The N-terminal domain of a gamma-butyrobetaine hydroxylase-like protein from Lipirellulaceae poses a mixed chemical problem. Its binding site sets charged side chains beside hydrophobic ones along strands and loops, so a partner must bury nonpolar surface without stranding polar groups. Here the partner was a nanobody, numbered sequentially along its chain, as was the target. All structures and binding effects below were computed, and none was measured.

Target sequence: MSIISAPRDVQALRGESVLRIVWPDREDRLAFRFARGECQCAQCVNEWTGARILDPETVPLDITIEQMELVGAYAVRIHWSDGHQSGLYTWERLRKLGEQSTSSGSAS

Starting nanobody: DVQLQESGGGLVQAGGSLRLSCAASGSFSNLNGPGWWRQAPGKEREFVARIDRRGRTELADSVKGRFTISIDSAENTLALQMNRLKPEDTAVYYCFASRFRFYWGQGTQVTVSS

Backbone model:
Amino acid sequence: MSIISAPRDVQALRGESVLRIVWPDREDRLAFRFARGECQCAQCVNEWTGARILDPETVPLDITIEQMELVGAYAVRIHWSDGHQSGLYTWERLRKLGEQSTSSGSAS
Amino acid sequence: DVQLQESGGGLVQAGGSLRLSCAASGSFSNLNGPGWWRQAPGKEREFVARIDRRGRTELADSVKGRFTISIDSAENTLALQMNRLKPEDTAVYYCFASRFRFYWGQGTQVTVSS
């Protein structure tokens, strides 16, 4: 159950390698490599311990999004160019990542 | 960029039927998750139905057995057949698809009177 409203738009800007997320109150831009490295699926994170299985340093520098699927009213599934397609990103998760990226000095 | 255009909405009595259609400016075969969403006044937009490339369909529990989704490849249209309509089906219905962004139609009003 999420308290975060769905974004008005989610765009994979492949020319910039950026996932653009337009919320009712703000806009966030996530680098593809950052978003891919932050995947929370069972192949990327041990669901029992929370330990990261995926080493973010192994994500290709040229990683891109091949397609996106809307899942219910609460998430997007992203199909990555490295073949990974089990990544489900809730709006709550994407909002946290956007806030984290802004703190990290992401280009806007 | 892809443009989606809905048609077929209107006023219908409870128990009746309507068929919605959605035309796309590009081929539906190049899009992911073609489907329908709806939004009643003051409510969040909710999933209704979608169809994948293999023709497999997914419907919301509230419409299973009453609604059918299909794609006509020759006409490049997405359709939603709505049977046994109930007043709670009243909403603006949006055609949806995605690829590198989400594409929404402008919406078509469906009103079901008791």

Each trial was compared with the parent sequence, the best design up to that point. Mutated residues always belong to the nanobody.

## Trial 1: G33S+S98I

G33S+S98I was flagged as a predicted affinity gain. In CDR1, glycine had made no steady contact, whereas S33 packed against target L70 and hydrogen-bonded to its backbone. In CDR3, I98 traded serine's bond to the target M68 backbone for packing against M68 and E69, while nanobody N32 took up a bond to that backbone. Added burial with polar groups still satisfied may explain the gain, though neither mutation was tested alone. Both entered the parent sequence.

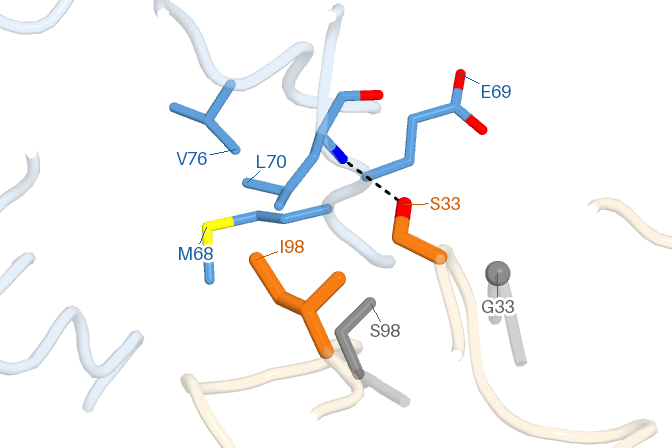
G33S+S98I near target M68, E69 and L70, with old side chains gray, new ones orange and target residues blue. Each close-up shows one of several predicted models, with close polar atoms joined by dashes; some don't hold up in repeat predictions, and the text doesn't count them.

## Trial 2: R101I+F102Y

For R101I+F102Y, the predicted verdict was strongly unfavorable, and no reliable complex emerged. In the parent's CDR3, R101 formed a salt bridge with target D9, and F102 nestled against target P7, R8, D9, V10 and W91. Isoleucine cannot pair charges, and tyrosine's hydroxyl may be costly to bury; either could have been responsible.

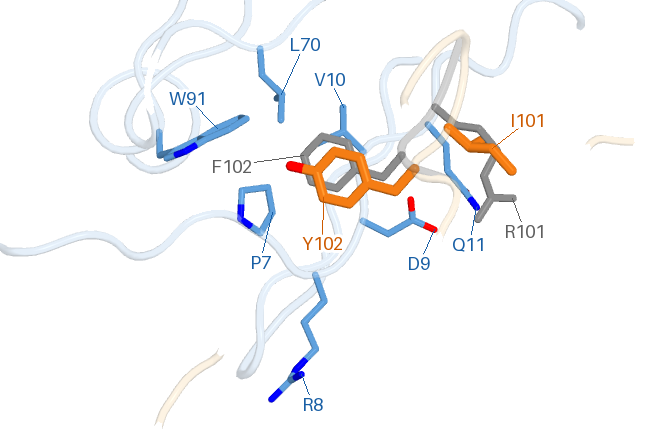
R101I+F102Y near target P7, D9, V10 and W91.

## Trial 3: F100Y

The sequence containing F100Y was predicted to bind about as tightly as the parent. Tyrosine preserved this CDR3 position's backbone bond with target A12 and its packing against R14 and E66. It added a hydrogen bond to R14, which perhaps only replaced one to water. F100 was retained.

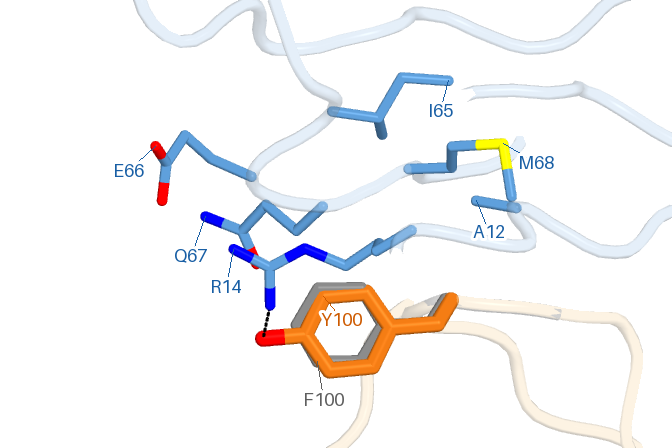
F100Y near target A12, R14 and E66.

## Trial 4: R99I

Consider R99I, which neither raised nor lowered predicted affinity appreciably. In CDR3, arginine had rested against target Q67 and paired its backbone with M68; isoleucine only grazed them. Nearby contacts shifted without net benefit, suggesting that the arginine side chain was dispensable. The parent stood.

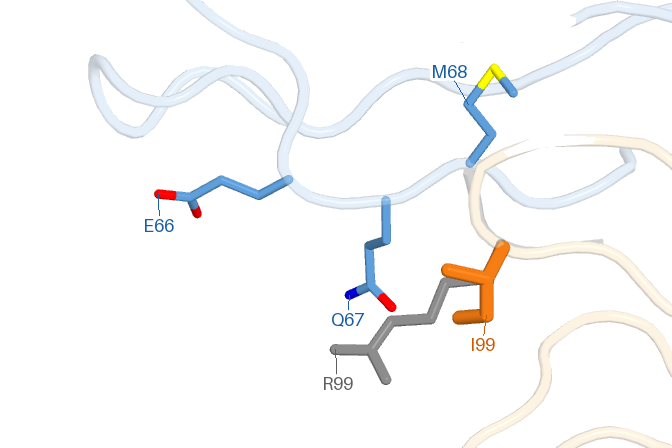
R99I near target Q67 and M68.

## Trial 5: R101Y

When introduced alone, R101Y impaired predicted binding. Tyrosine still lay against target Q11 and also reached L13, but the salt bridge to D9 disappeared. The extra packing apparently could not repay the lost charge pair.

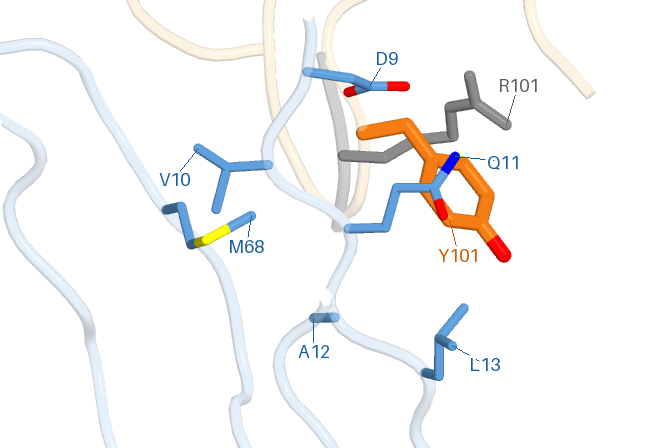
R101Y near target D9, Q11 and L13.

## Trial 6: R99S+F100W

R99S+F100W was flagged as a predicted affinity loss. Both positions kept their backbone bonds, but S99 lost contact with target Q67, and W100 packed against A12 instead of R14 and E66. The larger ring may have fitted poorly, although serine's share was not separated.

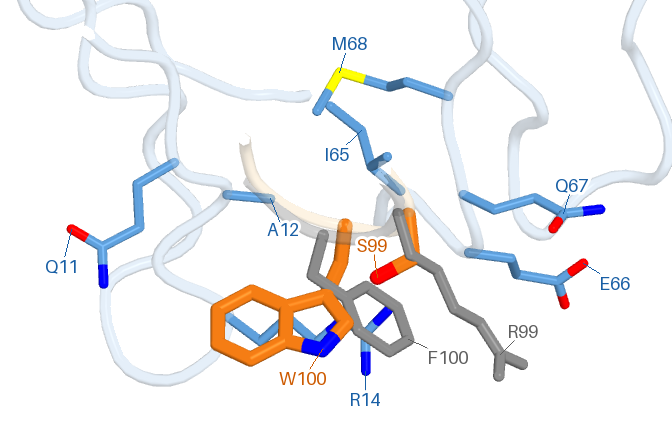
R99S+F100W near target A12, R14, E66 and Q67.

## Trial 7: F100G

On F100G, the computed verdict was unfavorable. The backbone bond with target A12 survived, but packing against R14 and E66 vanished, and nanobody R99 lost its contacts too. Nanobody R101 also approached the like-charged target R20. The ring probably both covered target surface and steadied the loop.

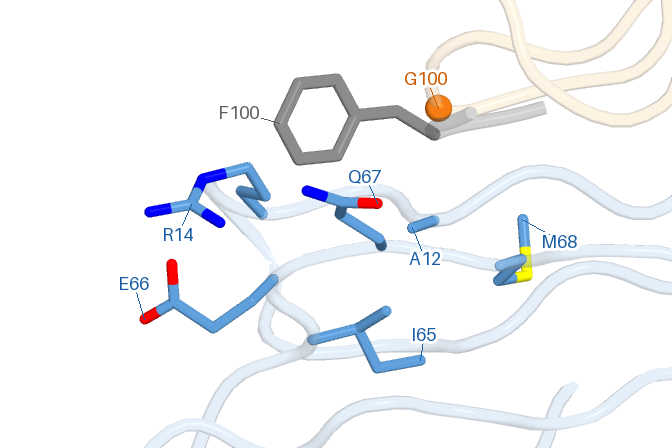
F100G near target A12, R14 and E66.

## Trial 8: R101K+F102L

The sequence containing R101K+F102L was predicted to bind far more loosely, with no dependable placement on the target. Lysine preserved charge and leucine hydrophobicity, so these properties alone seemed insufficient. Arginine's forked head at target D9, the flat ring beside target W91, or both may have been needed.

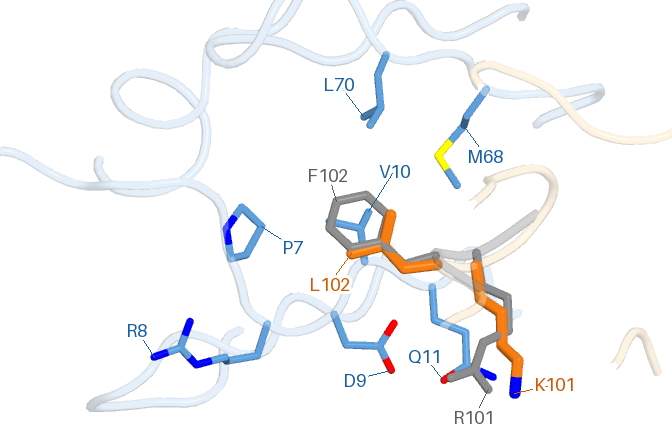
R101K+F102L near target P7, D9, V10 and Q11.

## Trial 9: S33R+F100R

Consider S33R+F100R. Relative to the parent sequence, predicted affinity fell. R33 lost serine's bond to the target L70 backbone and only brushed E69 and L70. R100 gained a bond to the target E66 backbone but brought positive charge beside R14. Lost anchoring and repulsion could each have contributed.

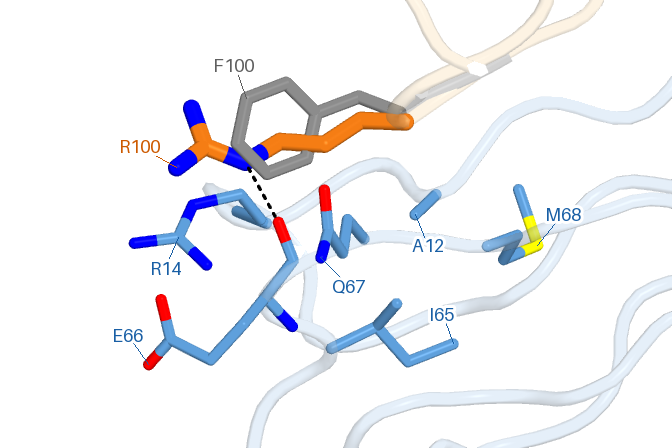
F100R near target A12, R14 and E66.

## Trial 10: F96P+F100L

Introduced together, F96P+F100L severely impaired predicted binding. At the base of CDR3, F96 had packed against target L70, which proline scarcely reached. L100 contacted target A12, R14 and I65 but not E66. Proline also lacks a backbone amide hydrogen and may have disturbed the strand supporting the loop.

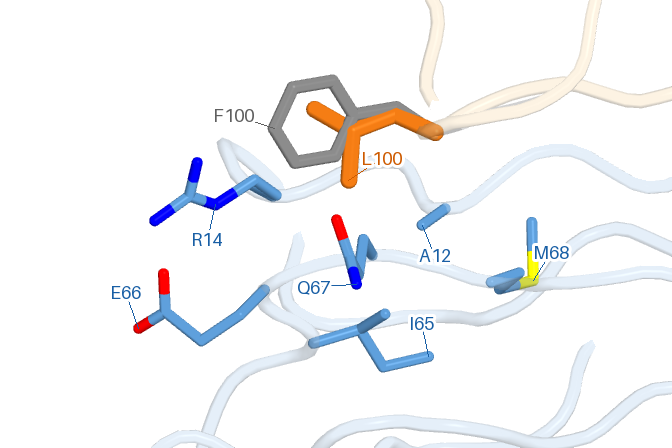
F100L near target A12, R14 and I65.

## Trial 11: I98E+R101Q

I98E+R101Q was flagged as a large predicted affinity loss. E98 bonded to the target L70 backbone but gave up packing on M68 and sat against the acidic E69. Q101 bonded to target Q11 but lost the D9 salt bridge. Nanobody N32 and S33 lost their bonds to the target backbone as well. New polar contacts, including a salt bridge from nanobody R50 to target E69, apparently did not compensate.

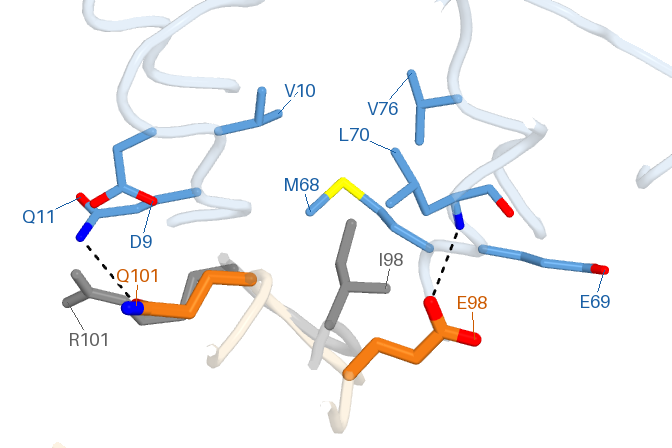
I98E+R101Q near target D9, Q11, M68 and E69.

## Trial 12: R99N+F100W

For R99N+F100W, the predicted verdict was unfavorable. N99 kept the backbone bond with target M68 but left Q67, while W100 touched target A12 and R14 but not E66. The resemblance to trial 6 cast suspicion on tryptophan, although both variants also shortened residue 99.

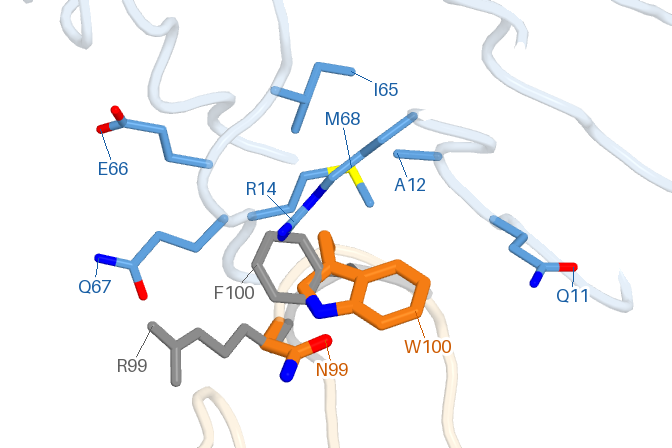
R99N+F100W near target A12, R14, Q67 and M68.

## Trial 13: R99V+F102K

The sequence containing R99V+F102K was predicted to bind much more weakly and yielded no trustworthy complex. Position 99 had tolerated the similarly branched isoleucine, making lysine the likelier cause. It would place a charge where phenylalanine had covered the nonpolar target residues P7, V10 and W91.

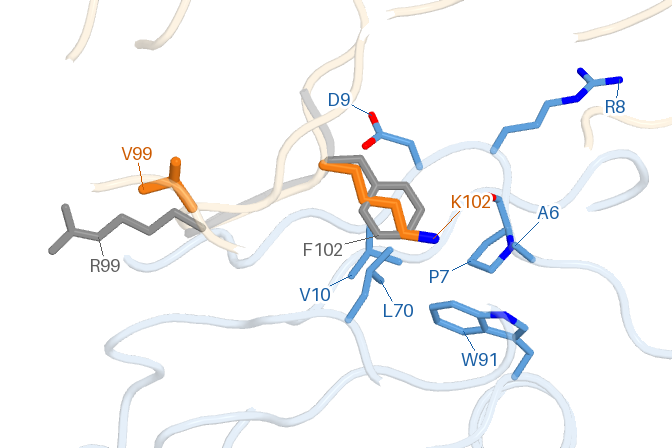
R99V+F102K laid onto the parent's pose, near target P7, V10 and W91.

## Trial 14: F96Y+F100L

Consider F96Y+F100L, which lowered predicted affinity. Y96 maintained packing against target L70, and L100 again contacted I65 in place of E66. The loss was smaller than in trial 10, which differed only in having proline at 96, so an aromatic ring seemed the better fit there.

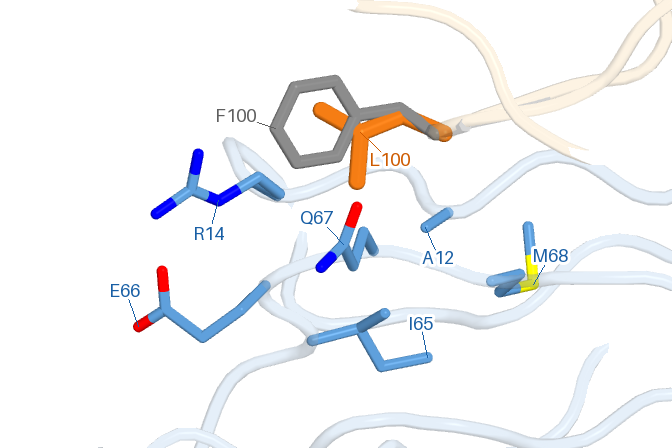
F100L near target R14, I65 and E66.

## Trial 15: R50S

When introduced into CDR2, R50S improved predicted binding. Arginine had packed against target G72 and bonded to its backbone, whereas serine made no lasting contact. Elsewhere, nanobody F102 gained a backbone bond to target D9, but that had also appeared in weaker variants. The contacts did not explain the gain; relief from confining a long, charged side chain was one possibility. R50S joined the parent sequence.

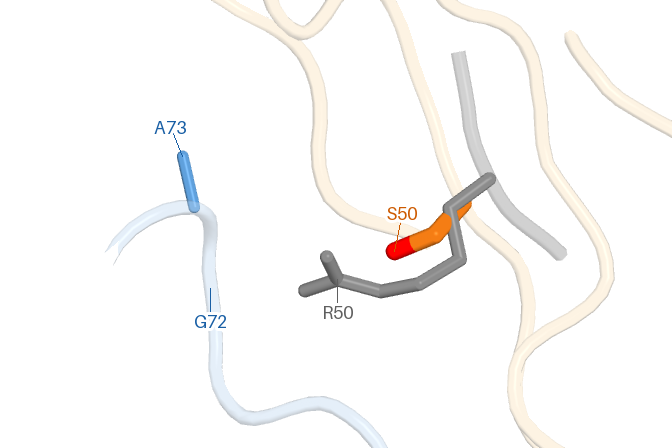
R50S near target G72 and A73.

## Trial 16: F96V+F100S

F96V+F100S was flagged as a large predicted affinity loss. V96 no longer reached target L70, and S100 retained only the backbone bond with target A12. Removing both rings probably sacrificed more buried surface than new contacts at target G72 and L70 restored.

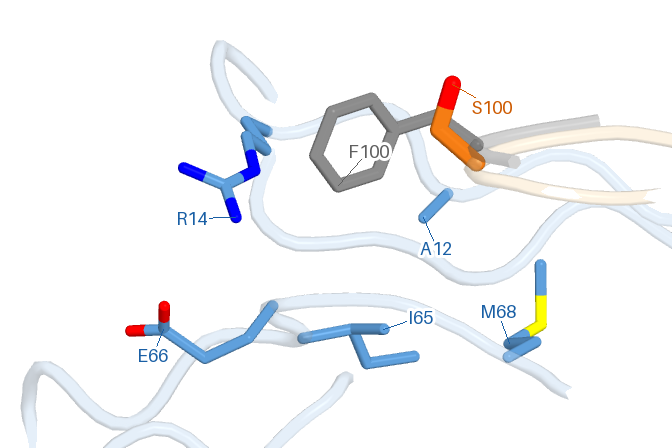
F100S near target A12, R14 and E66.

## Trial 17: S33K

On S33K, the computed verdict was strongly unfavorable. Like arginine before it, lysine only skimmed target E69 and L70 and lost the bond to the L70 backbone. No salt bridge formed with E69. This position seemed to suit a short hydrogen-bonding group better than a long cation.

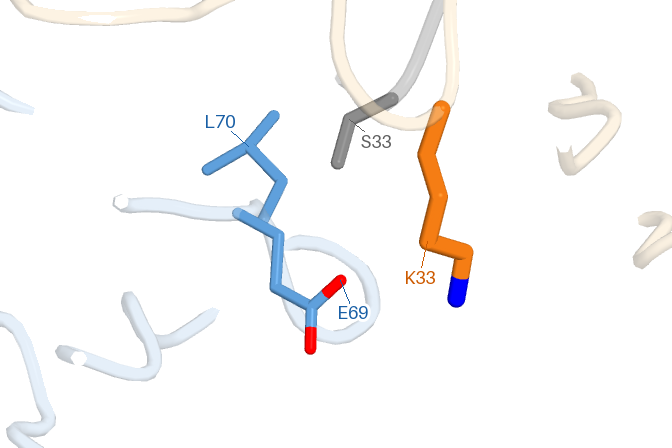
S33K near target E69 and L70.

## Trial 18: F96Y+F100P

The sequence containing F96Y+F100P was predicted to bind far more loosely, and no credible complex was obtained. Y96 had previously kept contact with target L70, so proline was the likelier cause. It cannot donate a backbone hydrogen bond and may have broken the pairing with target A12, which every other residue tried at 100 had preserved.

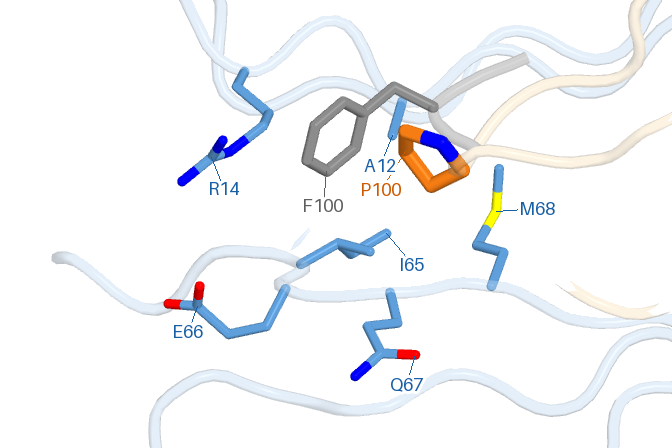
F96Y+F100P laid onto the parent's pose, near target A12, R14 and E66.

## The resulting design

The best design carried G33S+R50S+S98I. It was predicted to bind far better than the starting nanobody, with moderate confidence in the modelled interface.

Final nanobody: DVQLQESGGGLVQAGGSLRLSCAASGSFSNLNSPGWWRQAPGKEREFVASIDRRGRTELADSVKGRFTISIDSAENTLALQMNRLKPEDTAVYYCFAIRFRFYWGQGTQVTVSS

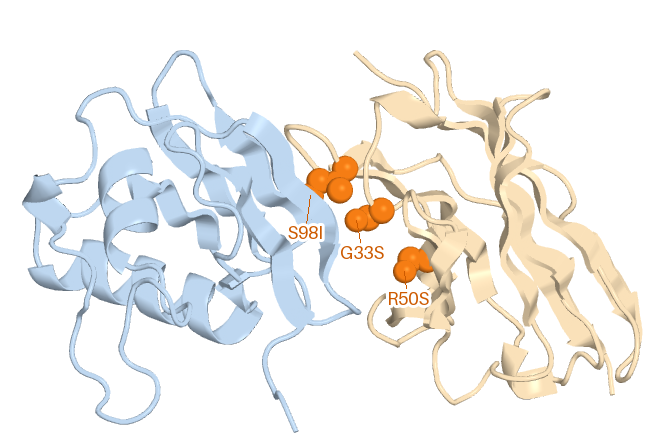
The final complex, with the target pale blue, the nanobody pale orange and side chains that differ from the start as orange spheres.

## What this target wants

The predictions favored a CDR3 that combined backbone pairing with well-fitted side chains: phenylalanine or tyrosine at 100 against target A12, R14 and E66, arginine at 101 opposite target D9, and phenylalanine at 102 against target P7, V10 and W91. Every variant altering 102 fared badly, though none altered it alone.

Along target M68 to L70, they favored a ring at nanobody position 96, together with the jointly introduced isoleucine at 98 and serine at 33. Serine was preferred to arginine at 50, and position 99 tolerated isoleucine.

They argued against long cations at 33, loss of the salt bridge at 101, and removal of the ring at 100. On the evidence of paired mutations, they also disfavored proline at 96 or 100, tryptophan or arginine at 100, and charge at 98 or 102.